Side-chain swaps in a minibinder against ferredoxin

A loop cysteine, set among small and nonpolar neighbours, marks the site studied here on ferredoxin from Streptococcaceae. The binder is a 94-residue minibinder. All structures and binding effects below are computed, and only experiments could confirm them.

Target sequence: MKVQILPEKCIACGLCQTLSPLFDYDDEGIVIFAQNADQRLLDVEAKSSTLAAVKACPTKALIVKDA

Starting binder sequence: NLAKREEERMLEHMLELRKAVKKYGKKKGNLKEDLKVHRKYAMEFALVYLENEELGEYEIIIEAYREFLEKMLEYFEKVGDKDLVNIVRELMSQ

Predicted starting complex, target first:
Amino acid sequence: MKVQILPEKCIACGLCQTLSPLFDYDDEGIVIFAQNADQRLLDVEAKSSTLAAVKACPTKALIVKDA
Amino acid sequence: NLAKREEERMLEHMLELRKAVKKYGKKKGNLKEDLKVHRKYAMEFALVYLENEELGEYEIIIEAYREFLEKMLEYFEKVGDKDLVNIVRELMSQ
């Protein structure tokens, strides 16, 4: 499963980080990958916590790409 | 659908405020505290959005958005950031 971050859509709420350890935020509050902060597309395991975070994002700043 | 269009406008306004917080917090040297307060109230909104979007409870979501703006206004008035006060008041009037 591939997850993409669209930082320009992030409202800096931090909800995705509370739902999935895949996500963290930078010092401006924008979502990043916790262990790959310089990337905006990452191939990851299809964990239910990650899918919940993607679904919960109000502005769709997190996207699951077909993989 | 009118409710979905209102939601999109609301979310666009939240993005506008986030960008303004970065811009004016950076200029005034308050950015770290402004971002912390903004994240707190944006999280409170996001939790209401999560609980109500699938149920179609858009009146509850719109009220949560108004409460978010009111809390941000109160904070910016308290710290004396006139630029951000004006931006929040303009967003509230739309």
């Amino acid at each position: 499963m591939k997850v993409q971050i669209l930082p320009e859509k992030c409202i800096a709420c931090g909800l995705c980080q509370t739902l999935s350890p895949l996500f963290d935020y930078d010092d401006e509050g924008i979502v990043i990958f916790a262990q790959n902060a310089d990337q905006r597309l990452l191939d990851v395991e299809a964990k239910s916590s990650t899918l919940a975070a993607v679904k919960a994002c109000p502005t769709k700043a997190l996207i699951v790409k077909d993989a | 659908n009118l409710a979905k269009r209102e939601e999109e406008r609301m979310l666009e306004h939240m993005l506008e405020l986030r960008k303004a917080v970065k811009k004016y917090g950076k200029k005034k040297g308050n950015l770290k505290e402004d971002l912390k307060v903004h994240r707190k109230y944006a999280m409170e909104f996001a939790l209401v959005y999560l609980e109500n979007e699938e149920l179609g409870e858009y009146e509850i979501i719109i009220e949560a958005y108004r409460e978010f703006l009111e809390k941000m206004l109160e904070y910016f008035e308290k710290v004396g950031d006139k630029d951000l006060v004006n931006i929040v008041r303009e967003l509230m009037s739309q």

That cysteine is target Cys13, and binder helix 2 meets it with Arg39, Ala42, Met43 and Ala46. Binder helix 1 runs from target Pro58 and Thr59, past Ile11, to the acidic Glu28. Each variant makes one swap in the best design so far.

Variant 1. With K22V, affinity for the target will probably increase. Binder Lys22, in helix 1, forms a salt bridge with target Glu28. Valine still touches Glu28, while binder Lys26 takes over the bridge and binder Arg39 gains a hydrogen bond to target Gln17. Lys26 may be the better-placed partner for this acid. The swap is kept.

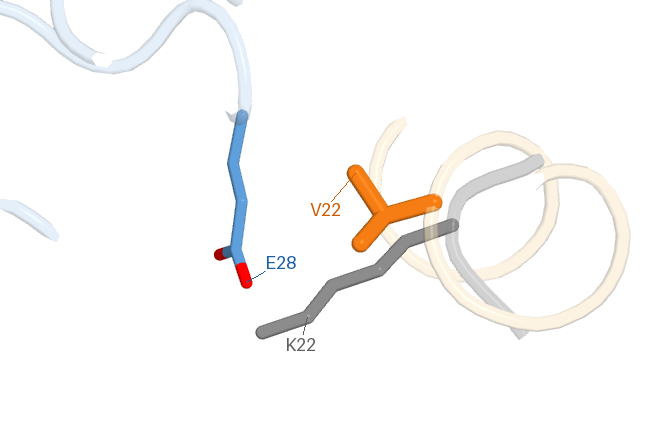
K22V beside target Glu28, with the old side chain gray, the new one orange and the target blue. Throughout, dashed lines are the polar contacts of just the one model drawn; some don't hold up in repeat predictions, and the text doesn't count them.

Variant 2. Calculations indicate that L15I favors complex formation. In helix 1, binder Leu15 touches target Lys9 and Cys10, whereas isoleucine touches Lys9 and Thr59. Binder Arg18 also gains hydrogen bonds to the backbone of target Pro7 and Glu8, so the differently branched side chain may help it settle against the target. The swap joins K22V.

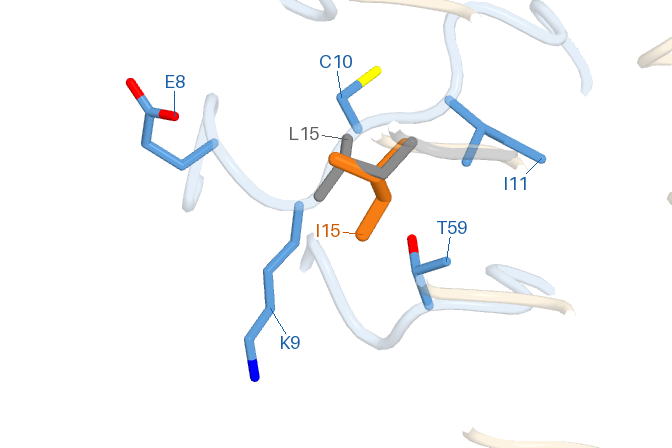
L15I with target Glu8, Lys9, Cys10, Ile11 and Thr59.

Variant 3. Following L11Y, predicted affinity falls far below that of the best design so far. Tyrosine keeps this helix 1 leucine's contacts with target Pro58 and Thr59 and hydrogen-bonds to the Pro58 backbone. Binder Phe45 reaches target Ile11, but binder Ile15 loses Thr59. The bulky ring probably disturbs the local fit, and Leu11 stays.

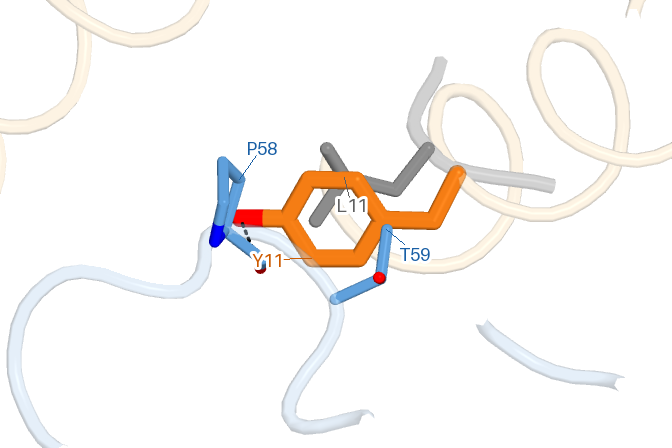
L11Y next to target Pro58 and Thr59.

Variant 4. In terms of modelled binding, K27E is neither a gain nor a loss. Neither residue makes lasting contact with the target from this helix 1 position, which may explain why reversing the charge matters so little. The swap is not kept.

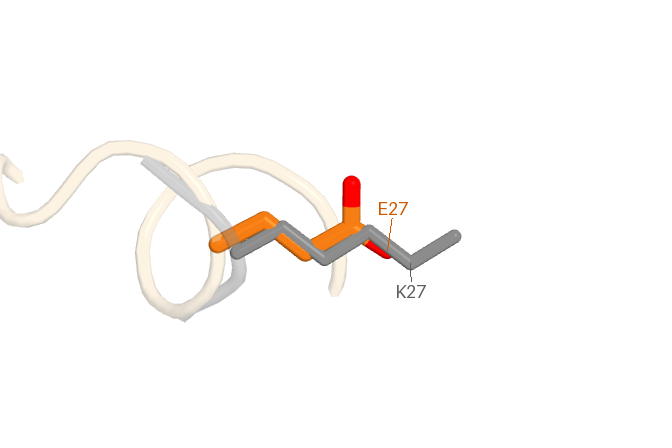
K27E, with no target residue near enough to draw.

Variant 5. The expectation is that R39T greatly weakens binding. From helix 2, binder Arg39 lies against target Gly14 and Tyr25 and hydrogen-bonds to Gln17. The threonine variant cannot be placed reliably on the target, so its contacts are unknown. A short side chain presumably lacks the reach needed, and Arg39 remains.

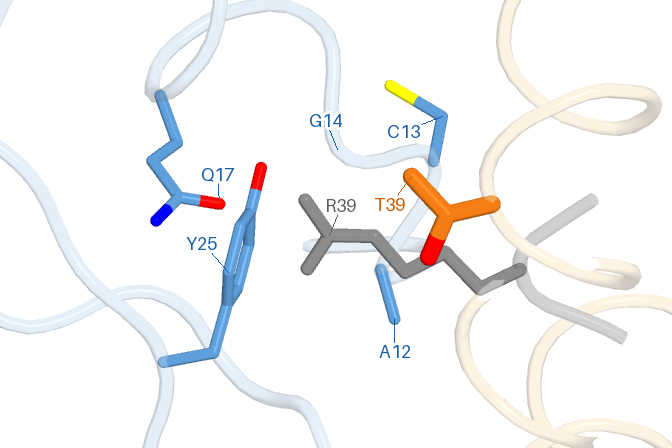
R39T with target Ala12, Cys13, Gly14, Gln17 and Tyr25.

Variant 6. Relative to the best design so far, R18W is predicted to disfavor complex formation. Binder Arg18, in helix 1, hydrogen-bonds to the target backbone at Pro7, Glu8 and Cys10 and rests on Ile11, Ala12 and Ile30. Tryptophan keeps only Ala12 and Ile30, adding contact with Glu28 and a bond to its backbone, while binder Met43 gains target Cys13. The large, rigid ring may suit this loop less well, and the swap is dropped.

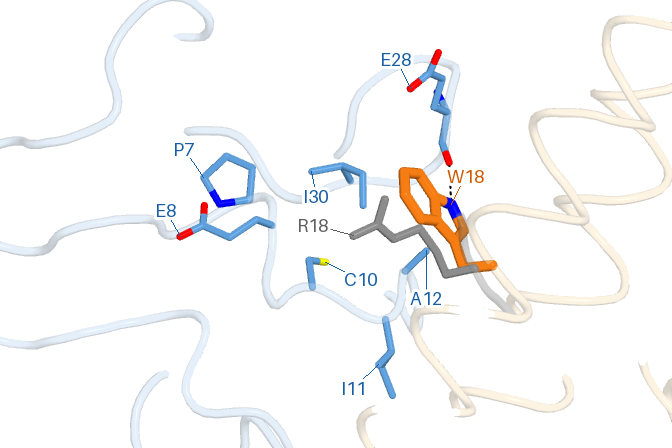
R18W among target Pro7, Glu8, Cys10, Ile11, Ala12, Glu28 and Ile30.

Variant 7. With F45I, affinity will probably decrease. Binder Phe45, in helix 2, only grazes target Pro58, and isoleucine has no persistent target contact. So small a change in contacts does not readily explain the loss. Phe45 is retained.

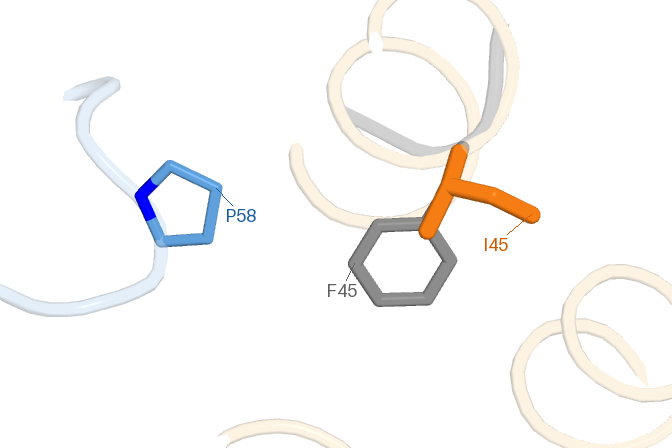
F45I near target Pro58.

Variant 8. Calculations indicate that V22R disfavors complex formation. Where valine simply touches target Glu28, arginine restores a salt bridge. Binder Lys26 stops packing against Glu28, although binder Glu54 gains packing against target Lys55. Lysine and arginine both trail valine here, suggesting that a long positive side chain competes with Lys26. Val22 stays.

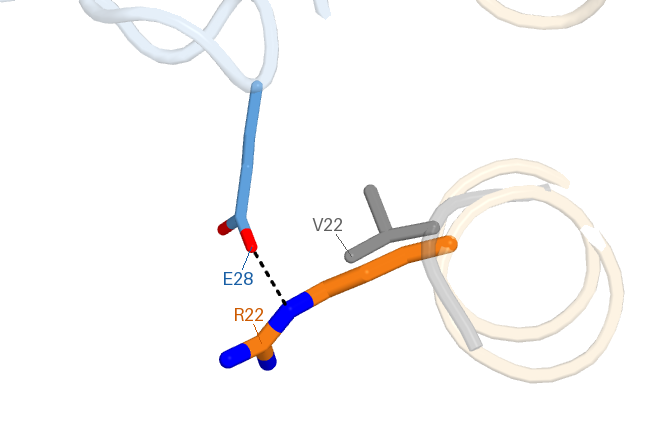
V22R beside target Glu28.

Variant 9. Following R18H, predicted affinity is maintained. Histidine gives up arginine's backbone bonds and its contact with target Ile11, but keeps Ala12 and Ile30 and bonds to the Glu28 backbone. Tryptophan makes similar contacts and fares worse, so the smaller ring may fit this alternative arrangement more comfortably. With no gain, Arg18 remains.

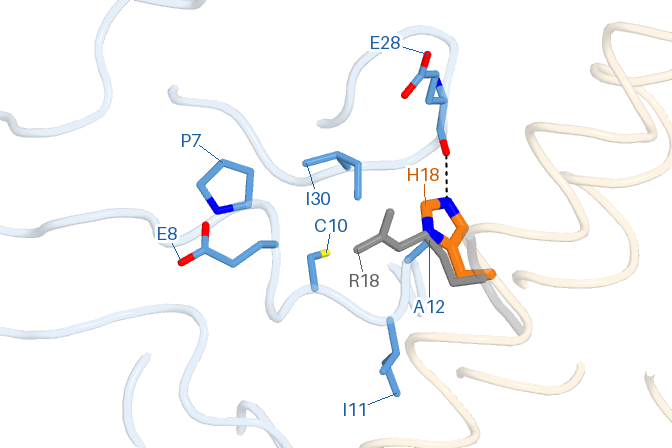
R18H among target Pro7, Glu8, Cys10, Ile11, Ala12, Glu28 and Ile30.

Variant 10. In terms of computed binding, I15K is a step backward. Lysine keeps isoleucine's contact with target Lys9 but loses Thr59, and binder Arg18 loses its bonds to target Pro7 and Glu8. A new positive charge near target Lys9 and binder Arg18 is plausibly repelled. Ile15 is retained.

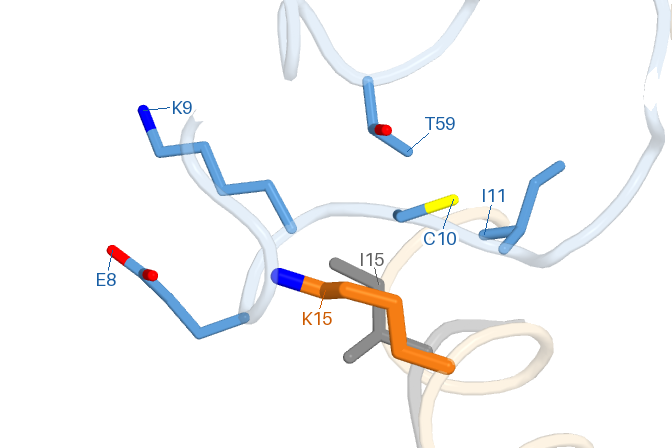
I15K with target Glu8, Lys9, Cys10, Ile11 and Thr59.

Variant 11. R39L is expected to weaken binding severely. Arginine's contacts with target Gly14, Gln17 and Tyr25 give way to a complex too uncertain to interpret. Leucine is nonpolar and well suited to helices, so those qualities alone seem insufficient here. The swap is dropped.

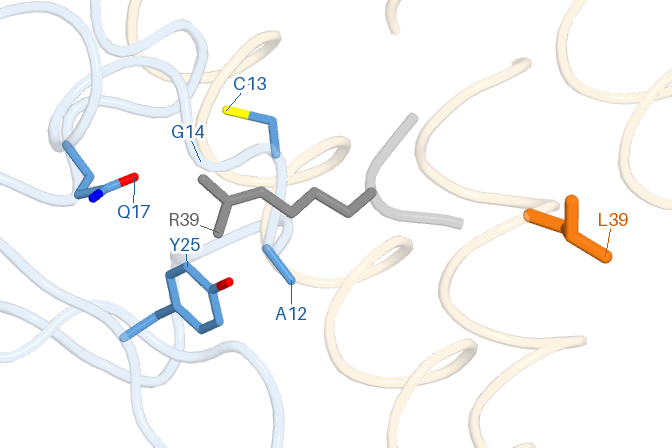
R39L laid onto the earlier design's pose, with target Ala12, Cys13, Gly14, Gln17 and Tyr25.

Variant 12. Relative to the best design so far, E7V seems in the calculations to favor complex formation. Neither side chain holds a target contact from this helix 1 position, so contacts do not explain the gain. Removing a negative charge might ease the approach to an acidic target, but that is conjecture. The swap is carried forward with K22V and L15I.

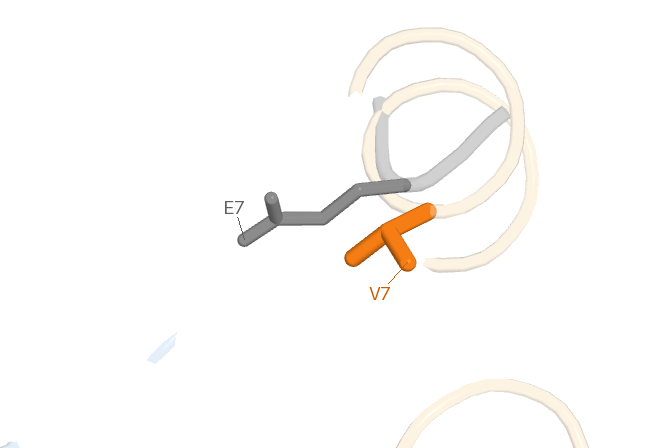
E7V, with no target residue close enough to show.

Variant 13. With R39S, affinity will probably drop sharply. In the best design so far, binder Arg39 lies against target Cys13, Gly14 and Tyr25, now without the Gln17 bond. Serine trades that packing for a hydrogen bond to the backbone of target Ala12, which apparently cannot replace the long side chain. Arg39 stays.

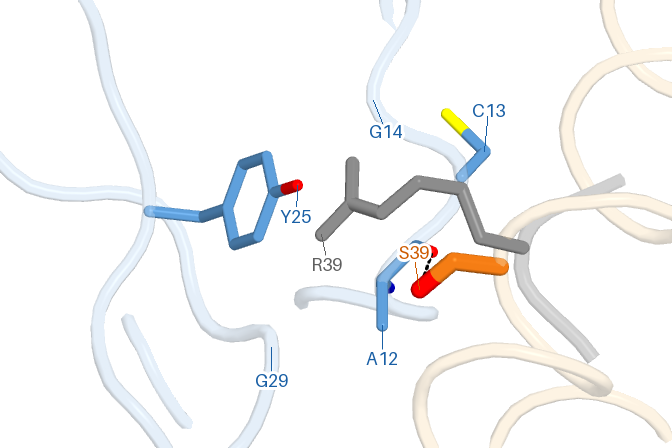
R39S with target Ala12, Cys13, Gly14, Tyr25 and Gly29.

Variant 14. Calculations indicate that M43W is neutral toward complex formation. Binder Met43, in helix 2, covers target Cys13, Gly14 and Leu15. Tryptophan loses Gly14 but adds a hydrogen bond to target Thr18, and the changes may cancel. Met43 remains.

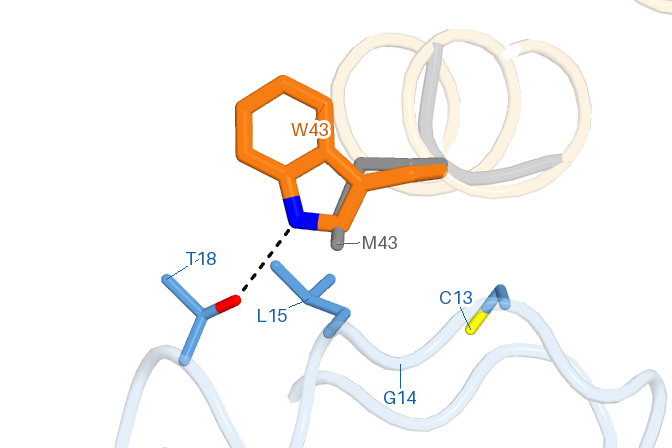
M43W against target Cys13, Gly14, Leu15 and Thr18.

Variant 15. Following A42M, modelled affinity decreases. Binder Ala42, in helix 2, sits against target Cys13. Methionine also reaches target Ile11, but binder Met14 loses its own contact there. The longer side chain appears to displace a useful neighbour, so Ala42 is retained.

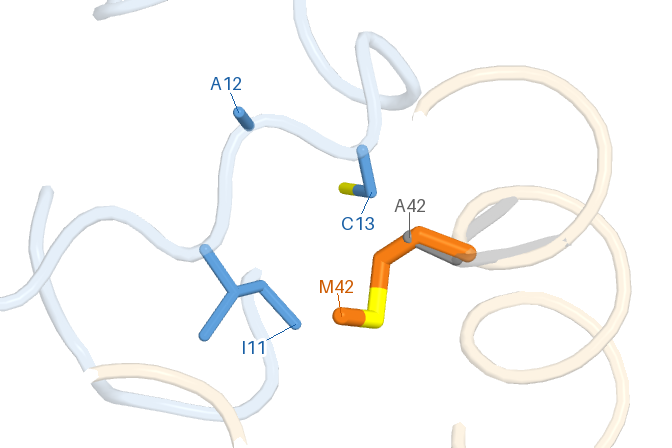
A42M beside target Ile11, Ala12 and Cys13.

Variant 16. For predicted binding, L35F is a step back from the best design so far. Binder Leu35, in helix 2, touches target Glu28, and phenylalanine touches Ala12 as well. The added contact does not explain the loss, though the ring may crowd these loops. Leu35 stays.

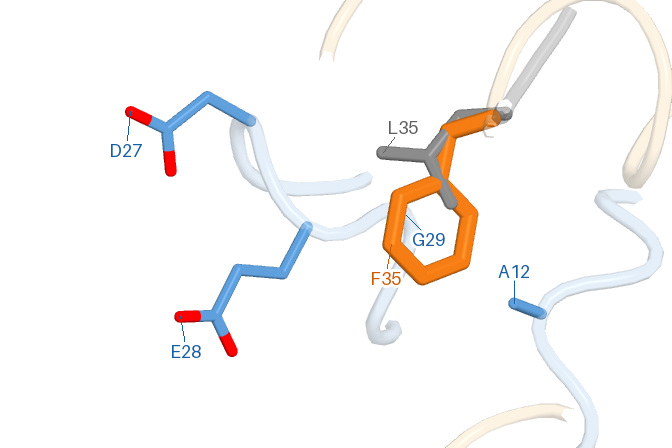
L35F with target Ala12, Asp27, Glu28 and Gly29.

Variant 17. Y49F is expected to leave binding about unchanged. Both rings rest on target Pro58 from helix 2, suggesting that the tyrosine hydroxyl contributes little. The swap is not kept.

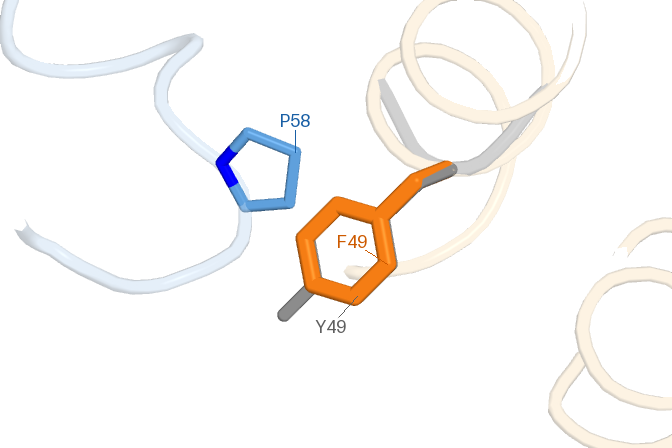
Y49F against target Pro58.

The best design overall carries E7V, L15I and K22V. It is predicted to bind far better than the start, and its interface is modelled with confidence.

Final binder sequence: NLAKREVERMLEHMIELRKAVVKYGKKKGNLKEDLKVHRKYAMEFALVYLENEELGEYEIIIEAYREFLEKMLEYFEKVGDKDLVNIVRELMSQ

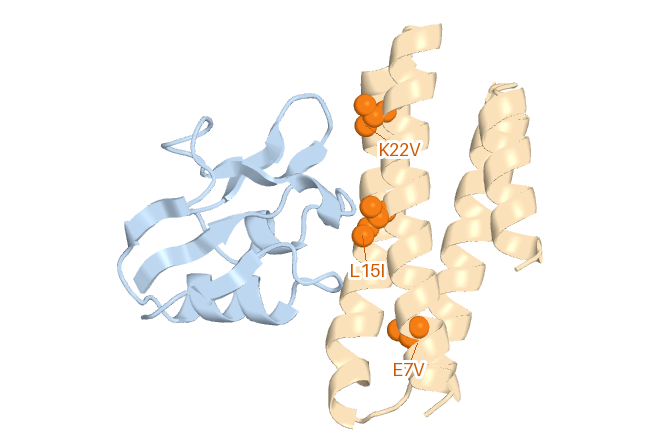
The final complex, with the target pale blue, the binder pale orange and the E7V, L15I and K22V side chains as orange spheres.

Around target Cys13, the predictions favor a long arginine at binder position 39, reaching target Tyr25, where threonine, leucine and serine all cost heavily. Nearby they favor a small alanine at 42 and accept methionine or tryptophan at 43. Against target Ala12 and Ile30, binder position 18 takes arginine or histidine better than tryptophan.

Near target Lys9, Pro58 and Thr59, the predictions favor binder Leu11, Ile15 and Phe45, with tyrosine or phenylalanine at 49. At target Glu28, they favor nonpolar Val22 and Leu35 on the binder, leaving the salt bridge to Lys26. Away from the contacts, they prefer valine to glutamate at binder position 7. They argue against positive side chains at 15 and 22 and extra bulk at 11, 35 and 42, even where a swap adds a contact.